Designing a nanobody against a nucleotidyltransferase

A tryptophan near the start of the chain is the landmark of this site on the target, a nucleotidyltransferase. Around it, helix and strand residues form a hydrophobic surface bordered by charged side chains.

Target sequence: MNWVVTGSLGFALQGVPVEPHDIDIQTDKEGAYEIERLFSEFVIKKVTFSSTEKIRSHFGALMIDGIKVEIMGDIQKKVNDEWEPPVDINRYKRFVQIEGMKIPVLDLEL

Starting nanobody sequence: DVQLQESGGGLVQAGGSLRLSCAASGSLLDFLMIGWWRQAPGKEREFVARILLGIFRTLADSVKGRFTISIDSAENTLALQMNRLKPEDTAVYYCFAGGSNDYWGQGTQVTVSS

Predicted complex (target, then binder):
């Protein structure tokens, strides 16, 4: 399954001095709907395609142990009035070791 | 296809401990959910413990404070440490890995005698 932690937690796991708040997950479209399926008891917002003026994704949200987890499948941003292709998560994925587990994070650079 | 193989089951006295292990033929970190379910005779399979997104560990209320779930990514194994075992913990314990496809192990018997 192709997914990464990003946002403030992803930055904190890579040594950036920020306070983590919510968990942000980037994945592909299929991964977003698989998370919804497997984690259905935690869903607070069903995955659906959502678009603002500058960001669009297959977006959903979970609540696990009082922590909000936001899921963005095939997230795209608009730059110079054009939608960029979704970020290639595999290219920019790296792992951070925590308590015997490897947590995939989106690389801060690149 | 991923294959899951449980080990570590057996007979133990109430108050005792067992450690279950699940070996996988593919990377456990590729799954969205990995965990343990159990089934006692005449009952439906029930949730015990799971790791979600490699981050969250959730446990059934009946085992909180007694059971611990962990993963060893270097050995590619999922473990369930079971302490202060009770007769009602008697069941076949199954390893599960879920994602694009879902996989179950064959199960390992845990029997807790009074």
């Amino acid at each position: 399954m192709n997914w990464v932690v990003t946002g403030s937690l992803g930055f904190a796991l890579q040594g950036v001095p920020v306070e983590p708040h919510d968990i942000d997950i980037q994945t592909d479209k299929e991964g977003a709907y698989e998370i919804e399926r497997l984690f259905s008891e935690f869903v607070i917002k069903k995955v659906t395609f959502s678009s603002t003026e500058k960001i669009r994704s297959h977006f959903g949200a979970l609540m696990i142990d009082g922590i909000k987890v936001e899921i963005m499948g095939d997230i795209q941003k608009k730059v110079n009035d054009e939608w960029e292709p979704p970020v290639d998560i595999n290219r920019y994925k790296r792992f951070v070791q925590i308590e015997g587990m490897k947590i995939p994070v989106l690389d801060l650079e690149l | 296809d991923v294959q899951l193989q449980e080990s570590g089951g057996g007979l133990v006295q109430a108050g005792g401990s067992l450690r279950l292990s699940c070996a996988a033929s593919g990377s456990l970190l590729d799954f969205l959910m990995i965990g343990w379910w159990r089934q006692a005779p005449g009952k439906e399979r029930e949730f015990v413990a799971r790791i979600l997104l490699g981050i969250f560990r959730t446990l059934a209320d009946s085992v909180k404070g007694r059971f611990t779930i962990s993963i060893d990514s270097a050995e590619n194994t999922l473990a369930l440490q079971m302490n202060r075992l009770k007769p009602e913990d008697t069941a076949v314990y199954y390893c599960f890995a879920g994602g694009s496809n879902d996989y179950w192990g064959q199960g390992t018997q845990v029997t807790v005698s009074s």

Every structure and outcome here is a computed prediction, untested by experiment. Numbering runs sequentially along each chain and follows no antibody scheme.

The nanobody meets that tryptophan, Trp3, with two of its binding loops, CDR1 and CDR2, while CDR3 reaches the target's Arg37. Each design makes one mutation in the working design, meaning the best so far.

1. The first design mutates Gly54 to Phe in CDR2, where the glycine only grazes the target's Trp3, Met101 and Ile103. Predicted binding resembles that of the starting design, so Gly54 stays. The ring rests against Met101, but the binder's Ser73 loses its backbone hydrogen bond with target Gly100, and the two effects may cancel.

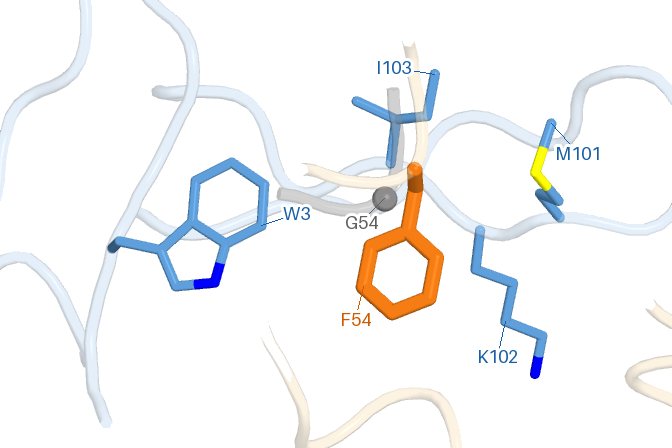
Gly54 to Phe beside target Trp3, Met101, Lys102 and Ile103, with the old residue gray, the new one orange and the target's residues blue. In every panel, a dashed line is a polar contact in that particular model; the text follows the consensus of the predictions, so the two can differ.

2. Arg57 to Thr replaces a CDR2 residue that forms a salt bridge with target Glu99. The mutation produces essentially unaltered binding in the model, and Arg57 is retained. Threonine just brushes target Asp65, and the framework loses the Ser73 backbone bond and Ile71's contact with target Met101. The contacts do not explain why these losses cost so little.

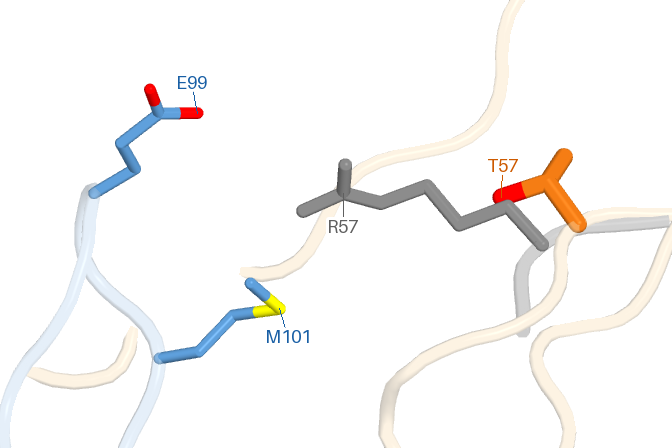
Arg57 to Thr, with target Glu99 and Met101.

3. Phe96 to Ile alters a CDR3 residue in only marginal contact with target Leu38. In terms of predicted binding, this is a large step backward, and Phe96 stays. Isoleucine finds no lasting contact, while the binder's Leu32, Met33 and Leu52 lose their hold on target Glu34, Leu38 and Phe42, respectively. The ring probably supports the neighboring loops, a role its direct contacts would not reveal.

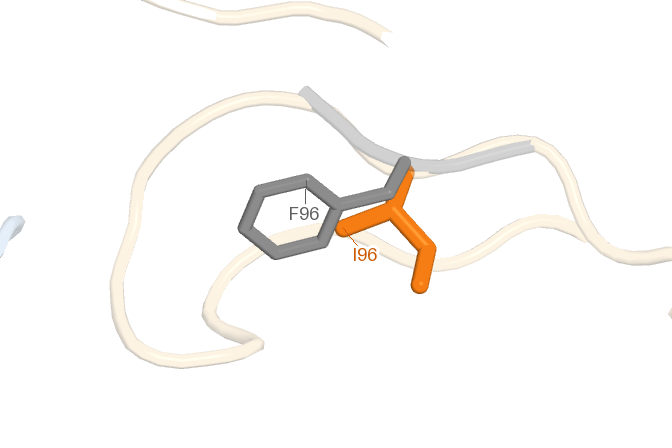
Phe96 to Ile, with the old binder laid onto the new pose and no target residue near enough to draw.

4. Met33 to Val shortens a CDR1 side chain lying against Leu38 and Phe39 on the target's helix. The mutation decreases predicted affinity and is dropped. Valine touches the same two residues, so any explanation is tentative: a short side chain branched near the backbone may fit them less snugly.

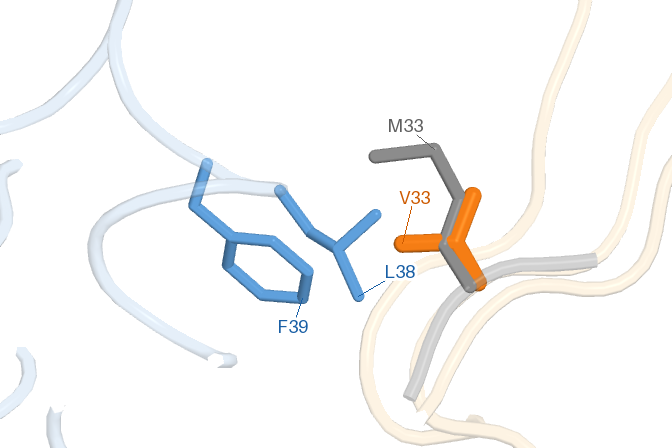
Met33 to Val, with target Leu38 and Phe39.

5. Phe56 to Tyr adds a hydroxyl to a CDR2 ring nestled among target Ile23, Ile64, Ile67 and Val69. Computed binding trails that of the working design, which keeps Phe56. Tyrosine holds only Ile23 and Ile64, and the binder's Ile55 shifts from target Ile23 to Ile103. The hydroxyl likely suits this nonpolar patch poorly, since burying a polar group without a partner is costly.

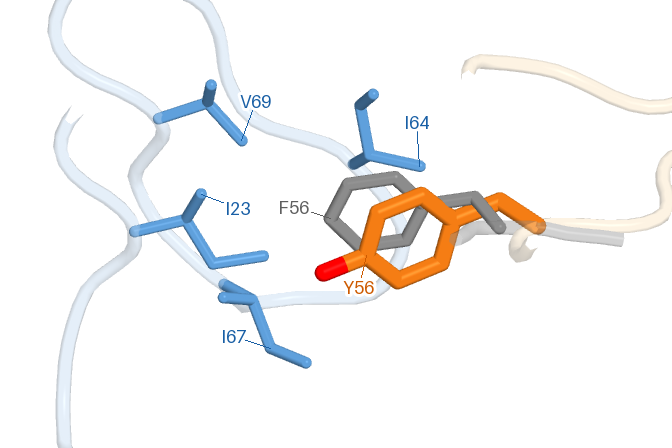
Phe56 to Tyr, with target Ile23, Ile64, Ile67 and Val69.

6. Leu29 to Asp puts an acid in CDR1 where leucine leans on target Lys102. The result is tighter predicted binding, and Asp29 joins the working design. Aspartate keeps that contact and hydrogen-bonds to the lysine's backbone, as the binder's Ser73 now does too. A small polar residue may suit this spot better than a greasy one; despite the opposite charges, no salt bridge appears.

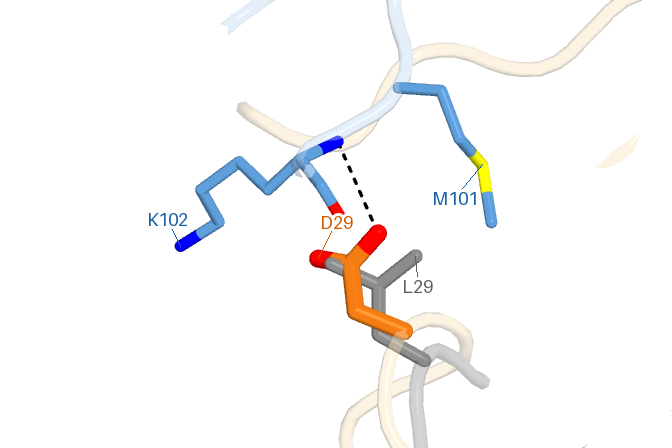
Leu29 to Asp, with target Met101 and Lys102.

7. Leu53 to Ile reshapes a CDR2 side chain that sits against target Trp3 and Phe39. For modelled binding this is neither a gain nor a loss, so the mutation is not adopted. Isoleucine keeps both partners and adds target Ile25, but being the same size as leucine, it probably buries a similar amount of surface.

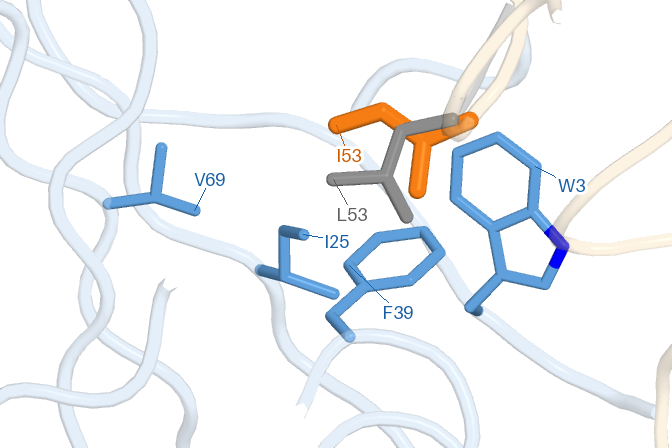
Leu53 to Ile, with target Trp3, Ile25, Phe39 and Val69.

8. Met33 to Trp places a double ring where methionine meets target Leu38 and Phe39. The mutation sharply decreases computed affinity, and Met33 remains. Tryptophan leaves Phe39 and scarcely reaches Leu38, while the binder's Gly99 loses its backbone hydrogen bond to target Arg37. The ring seems too bulky to settle against the helix.

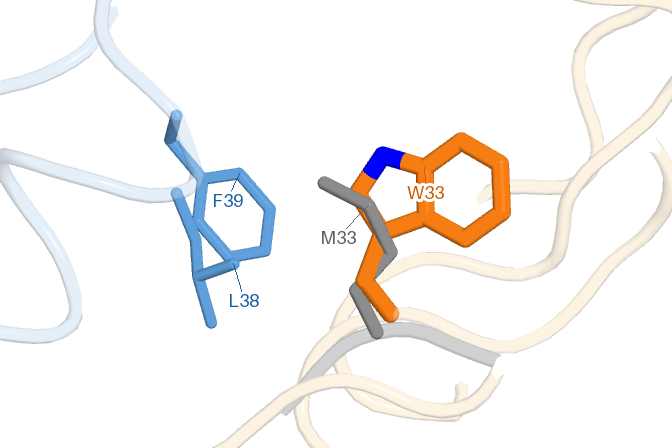
Met33 to Trp, with target Leu38 and Phe39.

9. Thr58 to Gln lengthens a CDR2 residue that only skims target Asp65. Predicted binding surpasses that of the working design, and Gln58 is carried forward. Glutamine hydrogen-bonds to Asp65, plausibly because its amide reaches farther than threonine's hydroxyl. The binder's Ile34 and Phe56 also gain contacts with target Met101 and Asp65, respectively, although Ser73 gives up its bond to target Lys102.

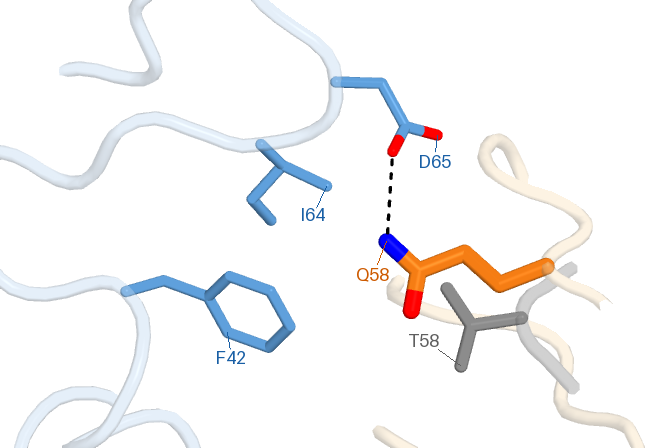
Thr58 to Gln, with target Phe42, Ile64 and Asp65.

10. Leu53 to Phe brings an aromatic ring to the position touching target Trp3 and Phe39. It produces tighter binding in the model and enters the working design. Phenylalanine keeps both contacts and extends to target Ile25, Ile35, Leu62 and Ile64. It appears to fill a hydrophobic pocket that leucine and isoleucine leave partly empty, outweighing a lost contact between binder Leu32 and target Leu38.

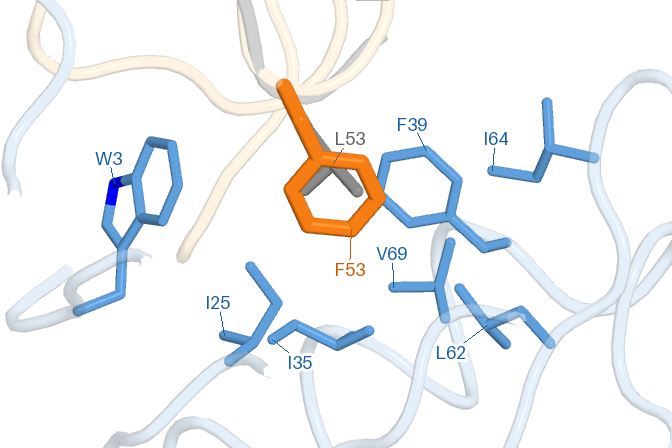
Leu53 to Phe, with target Trp3, Ile25, Ile35, Phe39, Leu62, Ile64 and Val69.

11. Arg50 to Leu replaces a CDR2 arginine that forms a salt bridge with target Glu41 and lies against Phe42. In terms of expected binding, this is a major setback, so Arg50 stays. Leucine makes no stable contact with the target. Both charge and reach probably matter here, though this mutation removes them together and cannot separate them.

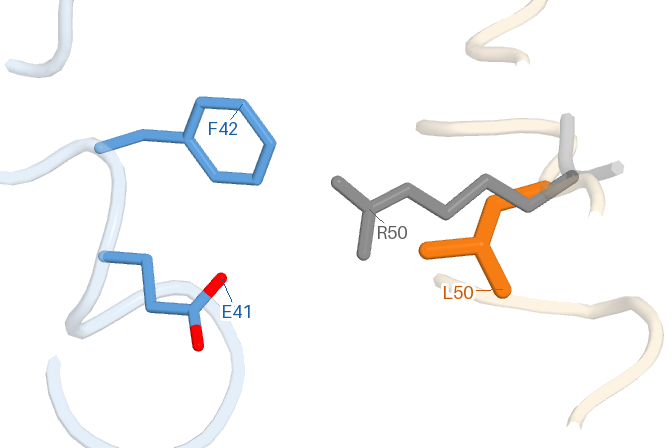
Arg50 to Leu, with target Glu41 and Phe42.

12. Asp29 to Thr exchanges the acid that touches target Lys102 and bonds to its backbone. Predicted affinity is about the same, and Asp29 is kept. Threonine contacts target Met101 and Lys102 without that hydrogen bond; binder Leu32 regains target Leu38, and binder Ser73 loses its backbone bond with Gly100. This suggests that neither aspartate's charge nor its hydrogen bond is indispensable.

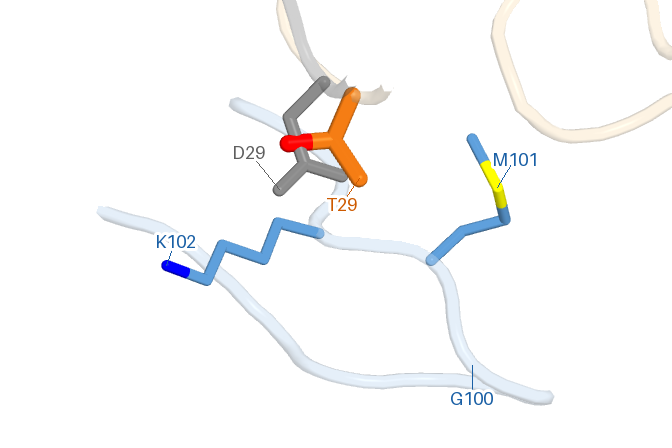
Asp29 to Thr, with target Gly100, Met101 and Lys102.

13. Leu32 to Trp enlarges a CDR1 residue in contact with target Met1, Trp3, Ile35 and Phe39. Computed binding resembles that of the working design, which retains Leu32. Tryptophan keeps those partners and adds target Gly31, Glu34 and Leu38. Leucine may already cover the useful surface, leaving little to gain from a wider footprint.

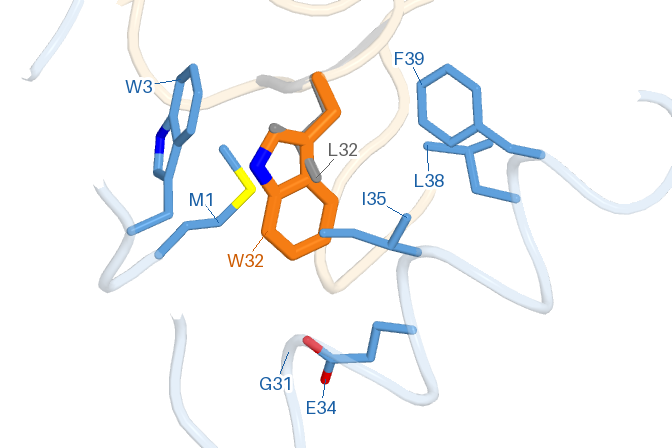
Leu32 to Trp, with target Met1, Trp3, Gly31, Glu34, Ile35, Leu38 and Phe39.

14. Phe53 to Asp substitutes a carboxylate for the ring among target Trp3, Ile25, Ile35, Phe39, Leu62 and Ile64. The result is far weaker predicted binding, and Phe53 stays. The model cannot place this nanobody on the target with confidence, so no new contacts can be assigned. A charge here would presumably have to shed its water with nothing to pair with.

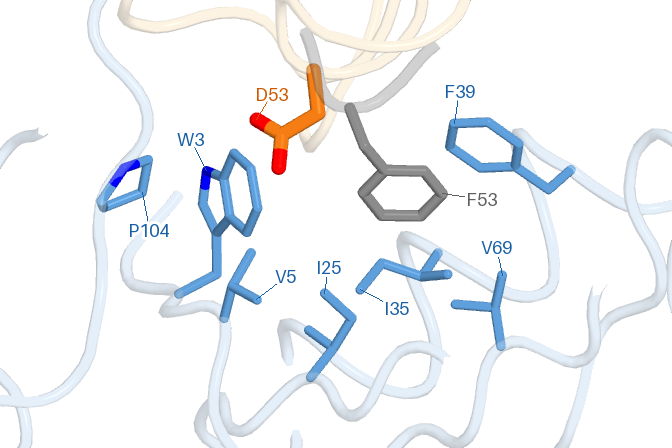
Phe53 to Asp, laid onto the earlier design's pose, with target residues including Trp3, Ile25, Ile35 and Phe39.

15. Met33 to Leu changes the side chain facing target Leu38 and Phe39 to one of similar size. For predicted binding it is neither an advance nor a retreat, and Met33 remains. Leucine preserves both contacts. Set beside valine and tryptophan, it suggests that this position favors a medium-sized hydrophobic residue, with no special need for sulfur.

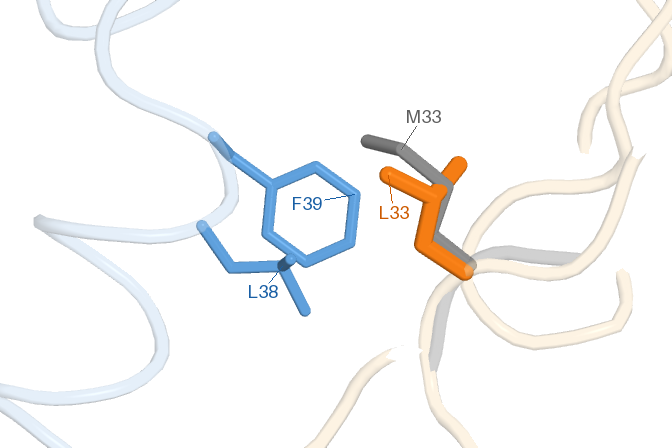
Met33 to Leu, with target Leu38 and Phe39.

16. Ile55 to Pro alters a CDR2 residue resting on target Ile23. The mutation greatly decreases modelled affinity and is discarded. Proline only grazes target Ile103. The binder's Arg57 loses a hydrogen bond to the backbone of target Glu99, and binder Ile34 and Phe56 part from Met101 and Asp65. Proline restricts the backbone, so it may distort the loop as well as remove a contact.

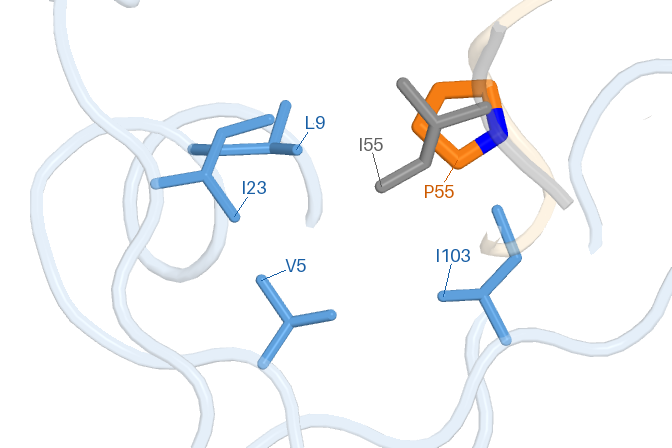
Ile55 to Pro, with target Val5, Leu9, Ile23 and Ile103.

17. Asp30 to Ser removes a charge from CDR1, at a position that now hardly meets target Met1. Predicted binding is much like that of the working design, so Asp30 stays. Serine touches Met1 just as lightly, and binder Leu32 recovers target Leu38. Neither side chain at position 30 seems to contribute much.

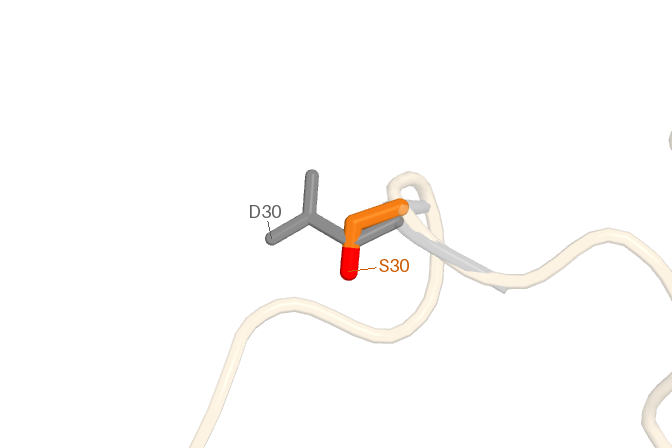
Asp30 to Ser, with no target residue close enough to draw.

The best design overall carries Leu29 to Asp, Thr58 to Gln and Leu53 to Phe. It is predicted to bind far better than the starting nanobody, and its interface is modelled with confidence.

Final sequence: DVQLQESGGGLVQAGGSLRLSCAASGSLDDFLMIGWWRQAPGKEREFVARILFGIFRQLADSVKGRFTISIDSAENTLALQMNRLKPEDTAVYYCFAGGSNDYWGQGTQVTVSS

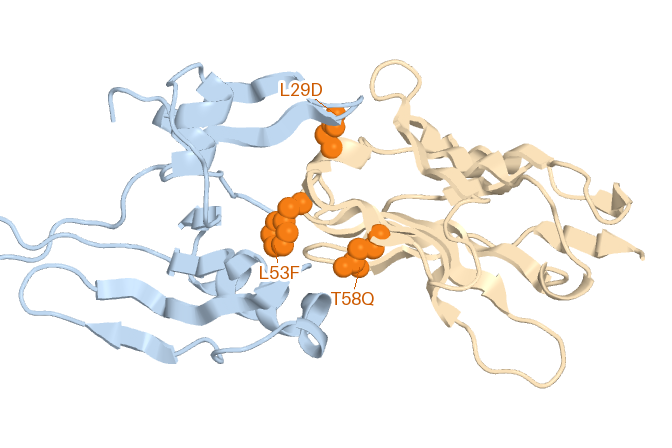
The final complex, with the target pale blue, the binder pale orange and the side chains that differ from the start as orange spheres.

The predictions favor a binder that fills the target's hydrophobic surface around Trp3 and Phe39 with well-fitted nonpolar side chains. CDR2 carries much of this interface, with phenylalanines at 53 and 56 alongside Leu52 and Ile55. In CDR1, leucine suffices at 32, and methionine or leucine suits 33. Phe96 is worth keeping, probably as a support for these loops.

Around that core, the predictions favor polar side chains that reach a partner: Arg50 for target Glu41, Gln58 for target Asp65, and a small residue such as aspartate or threonine at 29, beside target Lys102. Positions 30, 54 and 57 tolerate the mutations tried. The changes to avoid are an acid at 53, a hydroxyl on the ring at 56, proline at 55, a shorter or much bulkier residue at 33, and an aliphatic replacement for Arg50 or Phe96.